The target is a bacterial VRR-NUC domain-containing protein, with the sequence: MTQEAFFHDWLVSHLQVRLARDYKEIKANIGEDRKHEFNKHYPDLILANQGMVLAIMEVETEESTTAEQAGRWKELAGLGAKLILMVPNHTRPKVMDLVLQAGLAGKVGVGSYEITIKM

The starting design is a 68-residue minibinder, with the sequence: QLTFYFELPFNGKTMFFRLSDKITEKEAKEIARSLIDFAKKKGIDVSKAKYSLKYDDGTIVEVNAADQ

Co-folded model of the target and the binder:
């Protein structure tokens, strides 16, 4: 398991717990076990209340903040629930550019976290 | 309020990360425990894991995870 995969998977797991204050029903797709489908996709987090999906969340890393991944954001944003991207803080300018280029300005939420790899 | 930092030797490198939001001391301890528990579940050696708390006045406290 890579360091990036560790932080991604931990952060998904941590957000599932932290967001329980706002969402009664949270399902997480951690690692390669894709257990929870939403409209033929497997978002990192499915945030629901009373059986209604209110939002889906994707946790991105420095390596996954790419134009290719923005194509996936476009697909996810079209599924009928709000898409929230959780991205490394230093990538926010790049992510905002990718969001704009994908036509998603004003349509997705963007949150951030900080990761520093010490050599 | 404080800023949380976490440090874990892993795959011959040391990982170091922080959360972007300031948190309480209670939240920091909960995050540290969840990181250590997650690392243990993945079979990662946590004996040298550390976390640091940086307070608004600039004070920094470093804690070895094994001492928790």
């Amino acid at each position: 398991m890579t360091q990036e995969a560790f932080f991604h998977d931990w952060l998904v797991s941590h957000l599932q717990v932290r967001l329980a204050r706002d969402y009664k029903e949270i399902k997480a797709n951690i690692g390669e076990d894709r257990k929870h489908e939403f409209n033929k996709h497997y978002p990192d987090l499915i945030l629901a209340n009373q059986g209604m999906v209110l939002a889906i969340m994707e946790v991105e890393t420095e390596e996954s903040t790419t134009a290719e991944q923005a194509g996936r954001w476009k697909e996810l944003a079209g599924l009928g629930a709000k898409l929230i991207l959780m991205v490394p803080n230093h990538t926010r300018p790049k992510v905002m550019d990718l969001v704009l280029q994908a036509g998603l300005a004003g349509k997705v939420g963007v949150g951030s976290y900080e990761i520093t790899i010490k050599m | 309020q404080l800023t949380f930092y976490f440090e874990l030797p892993f795959n011959g490198k040391t990982m170091f990360f922080r959360l972007s939001d300031k948190i309480t001391e209670k939240e920091a301890k909960e995050i540290a425990r969840s990181l250590i528990d997650f690392a243990k579940k993945k079979g990662i050696d946590v004996s040298k894991a550390k976390y640091s708390l940086k307070y608004d006045d600039g004070t920094i406290v470093e804690v070895n995870a094994a001492d928790q």

The site on the target combines a helical face, dominated by the aromatic Phe6, Phe7 and Trp10, with the C-terminal segment from Glu114 to Met119. In the starting design, Met15 and Phe17 of the binder's second strand lie against these aromatic rings, and binder Arg18 forms a salt bridge with target Glu114. The binder's helix surrounds target Trp10 with Ile31, Ser34, Leu35 and Phe38, while binder Ala39 and Ile44 meet target Phe6. All structures and outcomes described here are computed predictions, and none has been measured in the laboratory. Each mutant is made from, and compared with, the best design so far, called the incumbent.

The sequence containing Ile31His is predicted to bind the target more loosely than the starting design. Ile31, on the binder's helix, rests against target Trp10, whereas the histidine contacts target His14 instead. A new salt bridge between binder Asp21 and target Arg18 does not make up the difference. The likely cost is the loss of nonpolar cover for the tryptophan ring, and the isoleucine stays.

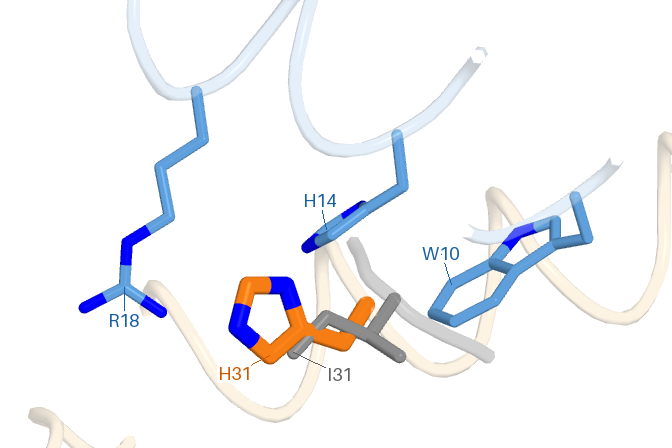
Ile31His beside target Trp10, His14 and Arg18, with the old side chain in gray, the new one in orange and target residues in blue. Throughout, dashed lines are the polar contacts of just the one model drawn; the text goes by what most predictions agree on, which may be fewer bonds.

With Phe16Met + Ile31Asn + Ser34Lys + Phe38Met in place, the binder is predicted to fall far short of the incumbent. Three of the original residues engage target Trp10: Ile31 and Phe38 through nonpolar contact, and Ser34 through a hydrogen bond. Binder Phe16 only grazes the target's C-terminal segment. The mutant cannot be placed reliably on the target, so its contacts are unknown, although disruption around the tryptophan is a plausible cause.

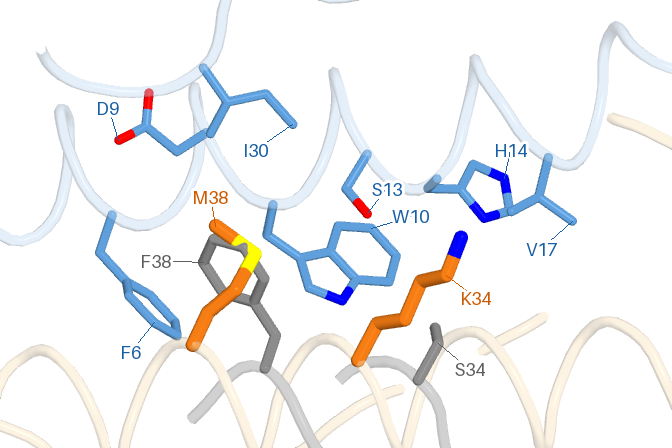
Phe38Met and Ser34Lys, with target residues including Phe6, Trp10, Ser13 and His14.

Ser34Tyr + Leu35Met is computed to be strongly unfavorable for binding. Both helix positions face target Trp10 in the incumbent, and no dependable bound arrangement emerges once they change. Tyrosine keeps a hydroxyl but carries it much farther out than serine, and methionine is more flexible than leucine. Either could spoil the fit.

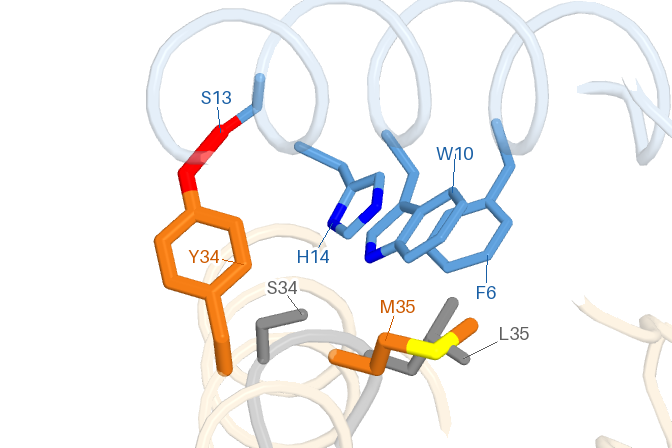
Ser34Tyr and Leu35Met near target Phe6, Trp10, Ser13 and His14.

The mutant containing Phe10Thr + Phe17Thr + Ser34Leu + Phe38Trp is expected to bind far more loosely. The threonines remove rings that touch target Met1 (from position 10) and target Phe7, Trp10 and Ile115 (from position 17). On the binder's helix, leucine cannot make the serine's hydrogen bond, and tryptophan enlarges a side chain already in broad contact with the target. The modelled complex is too uncertain to show which change matters most.

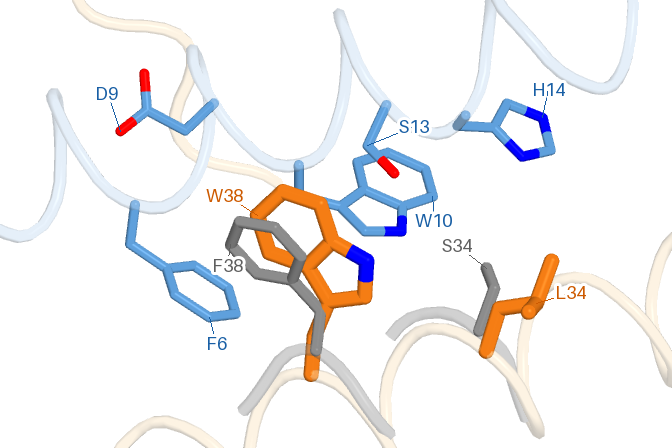
Phe38Trp and Ser34Leu, with the mutant laid onto the incumbent's pose, beside target Phe6, Asp9, Trp10, Ser13 and His14.

With Ala39Leu + Ile44Tyr in place, the binder is predicted to underperform the incumbent by a wide margin. Ala39 in the binder's helix and Ile44 in the following loop both touch target Phe6. Both replacements add bulk, which may overcrowd that ring, but there is no trustworthy structure to confirm this. The starting design remains the incumbent.

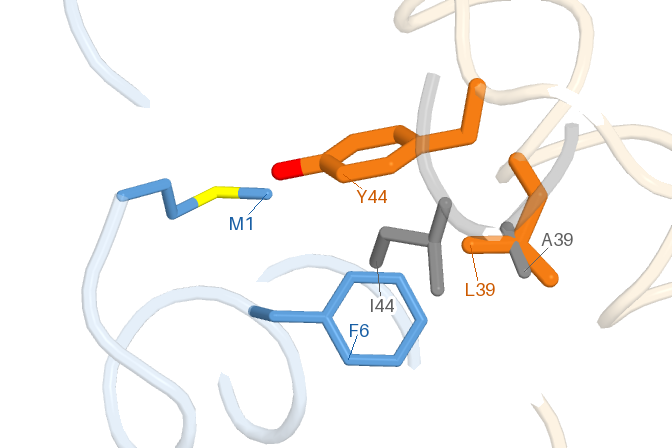
Ile44Tyr and Ala39Leu near target Met1 and Phe6.

Thr14Pro + Leu19Thr is predicted to be favorable for binding, and the pair is carried forward. Both positions lie in the binder's second strand and make only glancing contact with the target, before and after. The gains appear elsewhere: binder Phe16 and Arg18 form backbone hydrogen bonds with target Lys118 and Thr116, respectively, and binder Phe10 reaches target Phe6. The replacements may help the strand pair with the target's C-terminal segment, as neighboring strands do in a sheet, although neither can be credited alone.

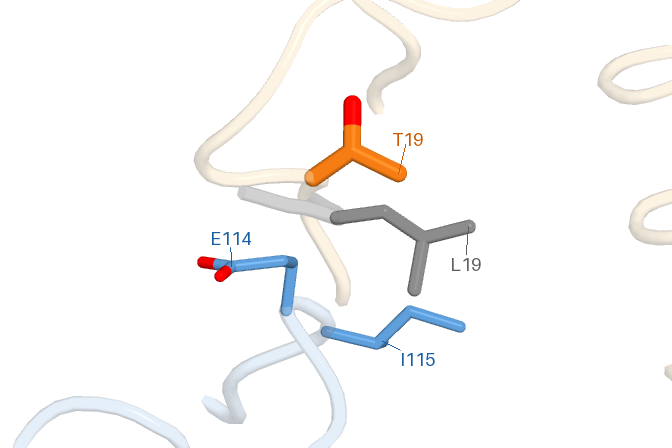
Leu19Thr beside target Glu114 and Ile115, with the old binder laid onto the new pose.

The sequence containing Arg18His + Ala39Pro is modelled as binding more loosely than the new incumbent. Histidine keeps the backbone hydrogen bond to target Thr116 and removes a positive charge from beside target Lys118, which would ordinarily help. Proline still touches target Phe6, but binder Lys42 loses contact with target Met1. Proline lacks the amide hydrogen that sustains a helix, so distortion there is a reasonable, unproven explanation.

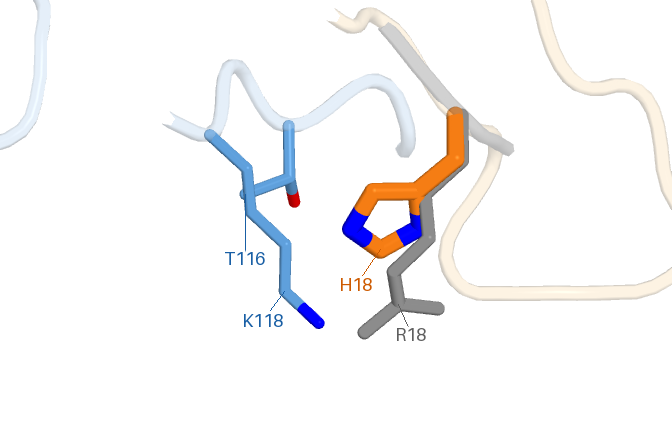
Arg18His beside target Thr116 and Lys118.

With Phe17Ile in place, the binder is predicted to outperform the incumbent, and it takes over that role. The phenylalanine contacts target Phe6, Phe7, Trp10, Ile115 and Ile117, of which the isoleucine retains only Phe7 and Ile117. However, binder Met15 now reaches target Ile117, and binder Ser20 gains a hydrogen bond to target Glu114. A smaller, beta-branched side chain suits a strand and may let its neighbors settle closer to the target.

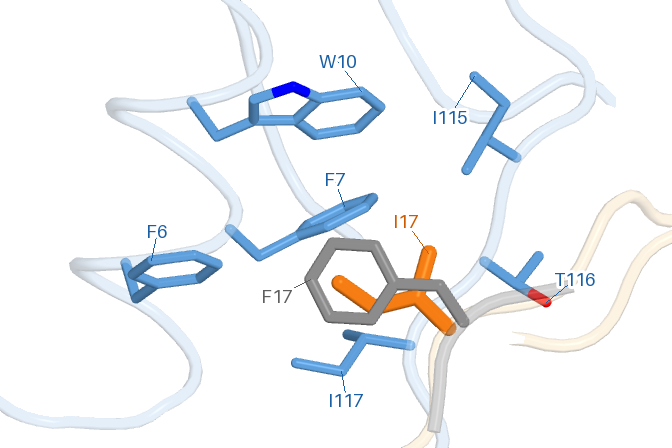
Phe17Ile among target Phe6, Phe7, Trp10, Ile115, Thr116 and Ile117.

Phe10Arg + Met15Leu + Leu35Met + Phe38Tyr is computed to be highly unfavorable for binding. All four original side chains touch target Phe6, and binder Leu35 and Phe38 also touch target Trp10. The replacements bring a charge and a hydroxyl into this largely nonpolar cluster and reshape its aliphatic members. That may break up the packing, although the mutant has no credible docked structure to inspect.

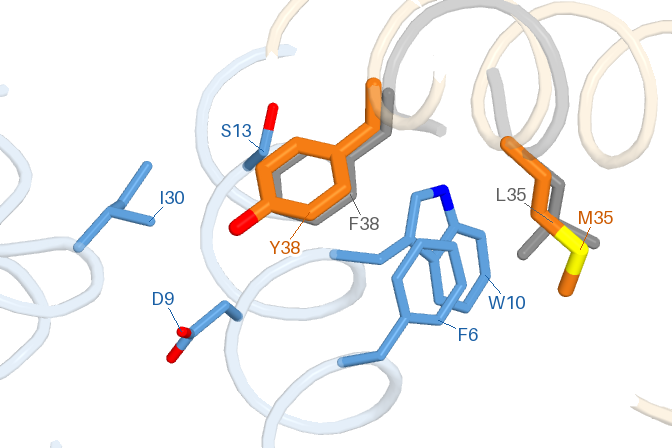
Phe38Tyr and Leu35Met with target Phe6, Asp9, Trp10, Ser13 and Ile30.

The sequence containing Phe10Leu + Lys13Glu + Ser20Thr + Glu27Asp is predicted to bind more tightly, and all four replacements are kept. In the binder's helix, Asp27 forms a salt bridge with target Arg18, which the longer glutamate only brushes. In the loop after the second strand, Thr20 preserves the serine's hydrogen bonds to target Glu114 and, with an extra methyl group, also touches target Thr116.

Leu10, in the binder's first strand, keeps contact with target Gln3 but gives up target Met1, Thr2 and Phe6, while binder position 13 stays peripheral despite its charge reversal. Binder Ile17 gains contact with target Phe6 and Ile115, and binder Arg18 with the surface of target Thr116. The salt bridge and closer strand packing could both contribute, but their shares cannot be separated.

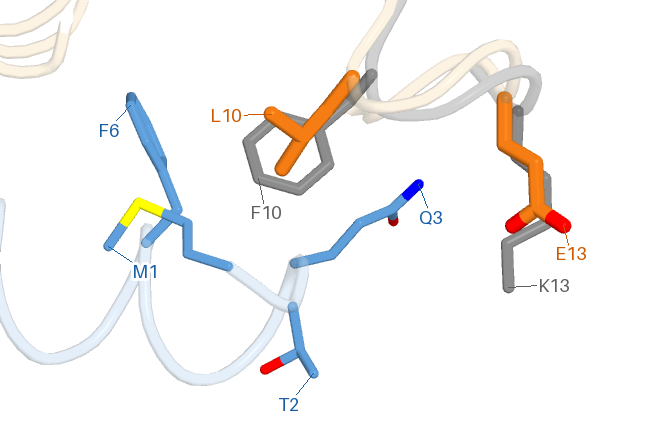
Phe10Leu and Lys13Glu near target Met1, Thr2, Gln3 and Phe6.

With Ile17Phe in place, the binder is expected to underperform the incumbent. The restored ring touches target Phe6, Phe7 and Ile117 but misses target Ile115, and binder Met15 loses its contact with target Ile117. This reversal supports the earlier inference that isoleucine lets the neighboring methionine fit better, and Ile17 is retained.

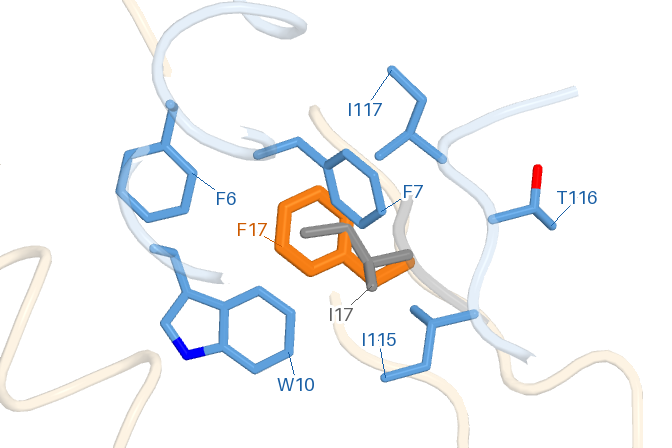
Ile17Phe among target Phe6, Phe7, Trp10, Ile115, Thr116 and Ile117.

Arg18Val + Thr20Tyr + Lys42Leu + Ile44Trp is predicted to be very unfavorable for binding. Valine maintains the backbone bond to target Thr116, but tyrosine loses the threonine's hydrogen bonds to target Glu114. Binder Met15 and Ile17 both lose target Ile117, and Ile17 also loses target Ile115. The new Leu42 and Trp44 each touch target Met1 and Phe6, yet this added nonpolar contact apparently cannot offset a looser hold on the C-terminal segment.

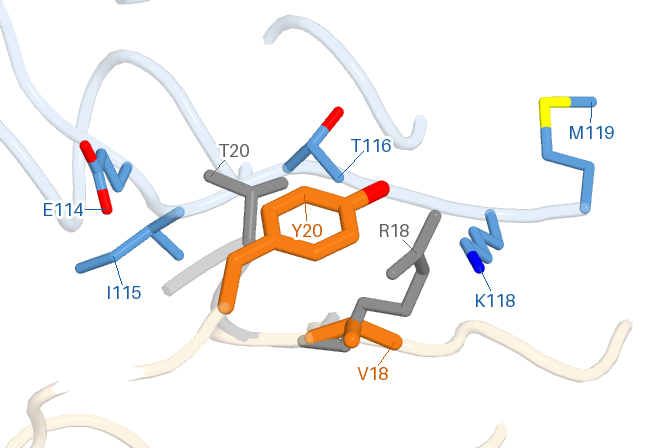
Arg18Val and Thr20Tyr along target Glu114, Ile115, Thr116, Lys118 and Met119.

The mutant containing Tyr5Leu + Leu35Tyr is computed to bind much more loosely. Tyr5, in the binder's first strand, lies against target Met119, a contact that leucine loses. Tyr35 still meets target Phe6 and Trp10, but places a larger, more polar group against them. Nearby contacts shift, with binder Ile17 losing target Phe6 and binder Leu10 gaining it. Crowding at position 35, the loss at position 5, or both could be responsible.

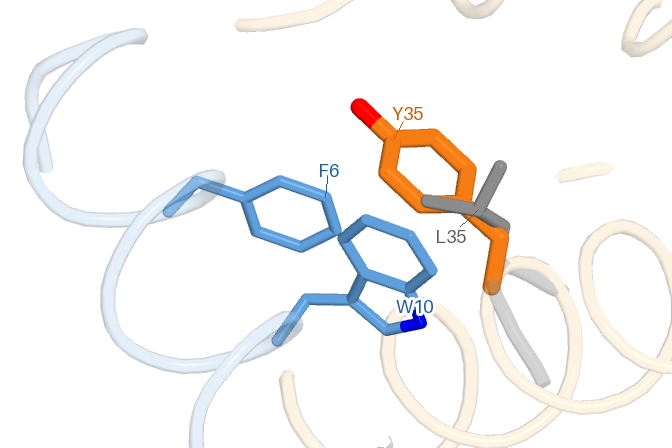
Leu35Tyr beside target Phe6 and Trp10.

With Arg18Lys in place, the binder is predicted to roughly match the incumbent, which is kept. Lysine makes the same backbone hydrogen bond and side-chain contact with target Thr116 as arginine, and it preserves the charge. The guanidinium group therefore seems to add little here.

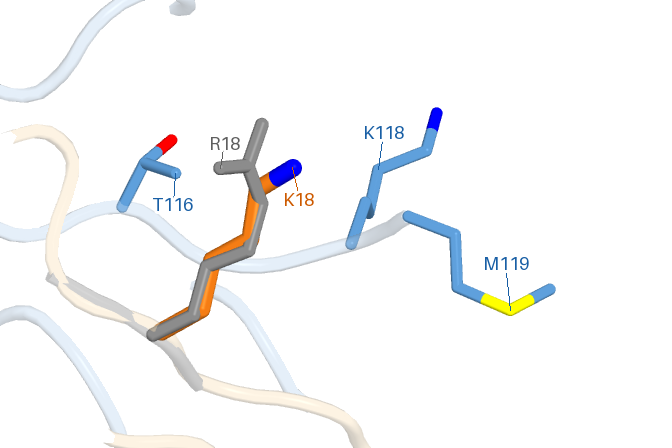
Arg18Lys beside target Thr116, Lys118 and Met119.

Met15Leu + Phe16Tyr is modelled as about neutral for binding and is not adopted. Leucine reproduces the methionine's contacts with target Gln3, Phe6 and Ile117. Binder position 16 trades contact with target Met119 for contact and a backbone hydrogen bond with target Lys118, while binder Ile17 loses target Ile117. These conservative replacements appear to rearrange the strand's contacts without net benefit.

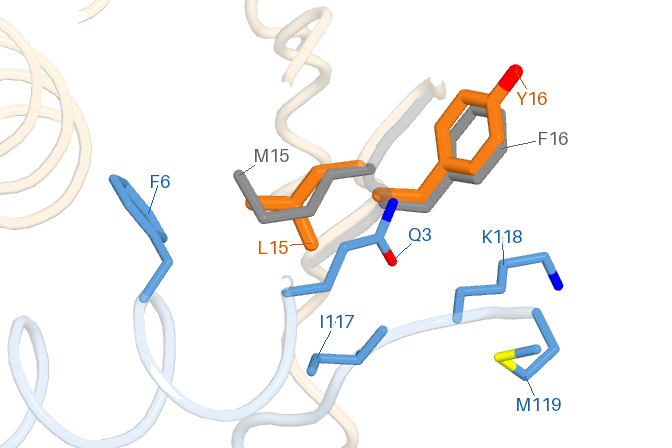
Met15Leu and Phe16Tyr with target Gln3, Phe6, Ile117, Lys118 and Met119.

The sequence containing Val63Tyr is predicted to bind with essentially unchanged tightness, and the valine stays. Position 63 lies in the binder's fourth strand, where neither side chain makes a persistent contact with the target, which probably explains the lack of effect.

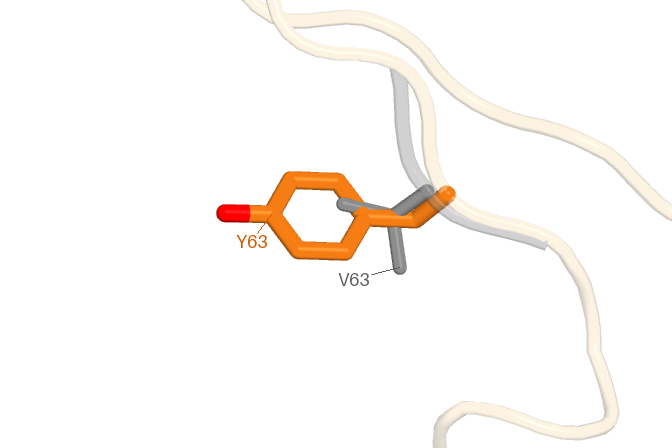
Val63Tyr, with no target residue close enough to be drawn.

The best design overall carries Phe10Leu + Lys13Glu + Thr14Pro + Phe17Ile + Leu19Thr + Ser20Thr + Glu27Asp. It is predicted to bind far better than the starting design, and its interface is modelled with confidence. Its sequence is: QLTFYFELPLNGEPMFIRTTDKITEKDAKEIARSLIDFAKKKGIDVSKAKYSLKYDDGTIVEVNAADQ

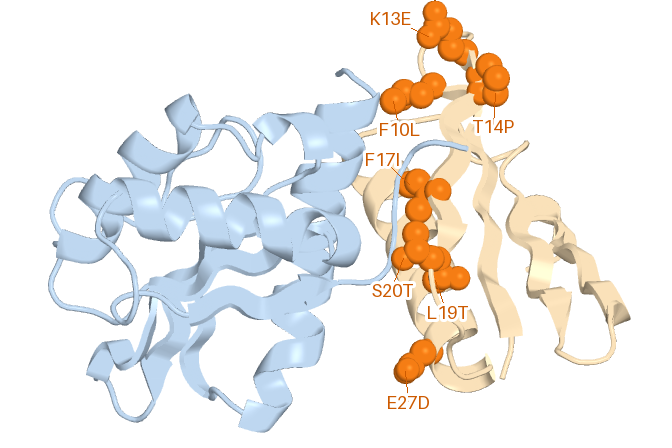
The whole final complex, with the target in pale blue, the binder in pale orange and the side chains that differ from the start as orange spheres.

The predictions favor a binder that covers target Phe6, Phe7 and Trp10 with closely fitting nonpolar side chains while pairing a strand with the target's C-terminal segment. On that strand, they prefer isoleucine to phenylalanine at position 17, a result seen in both directions. They accept methionine or leucine at 15, and arginine or lysine at 18, whose backbone bonds to target Thr116. Position 20 appears to need a small hydroxyl-bearing residue to engage target Glu114. Pro14 with Thr19, and Asp27 opposite target Arg18, belong to favored combinations, although none is tested alone.

On the binder's helix and the following loop, the predictions favor keeping Ile31, Ser34, Leu35 and Phe38 around target Trp10, and Ala39 and Ile44 beside target Phe6. Histidine at 31 is disfavored in isolation. The other cautions rest on combined replacements: they argue against bulky residues at 20, 34, 35, 39 and 44, against proline at 39, and against changing several of the side chains around the target's aromatic rings at once.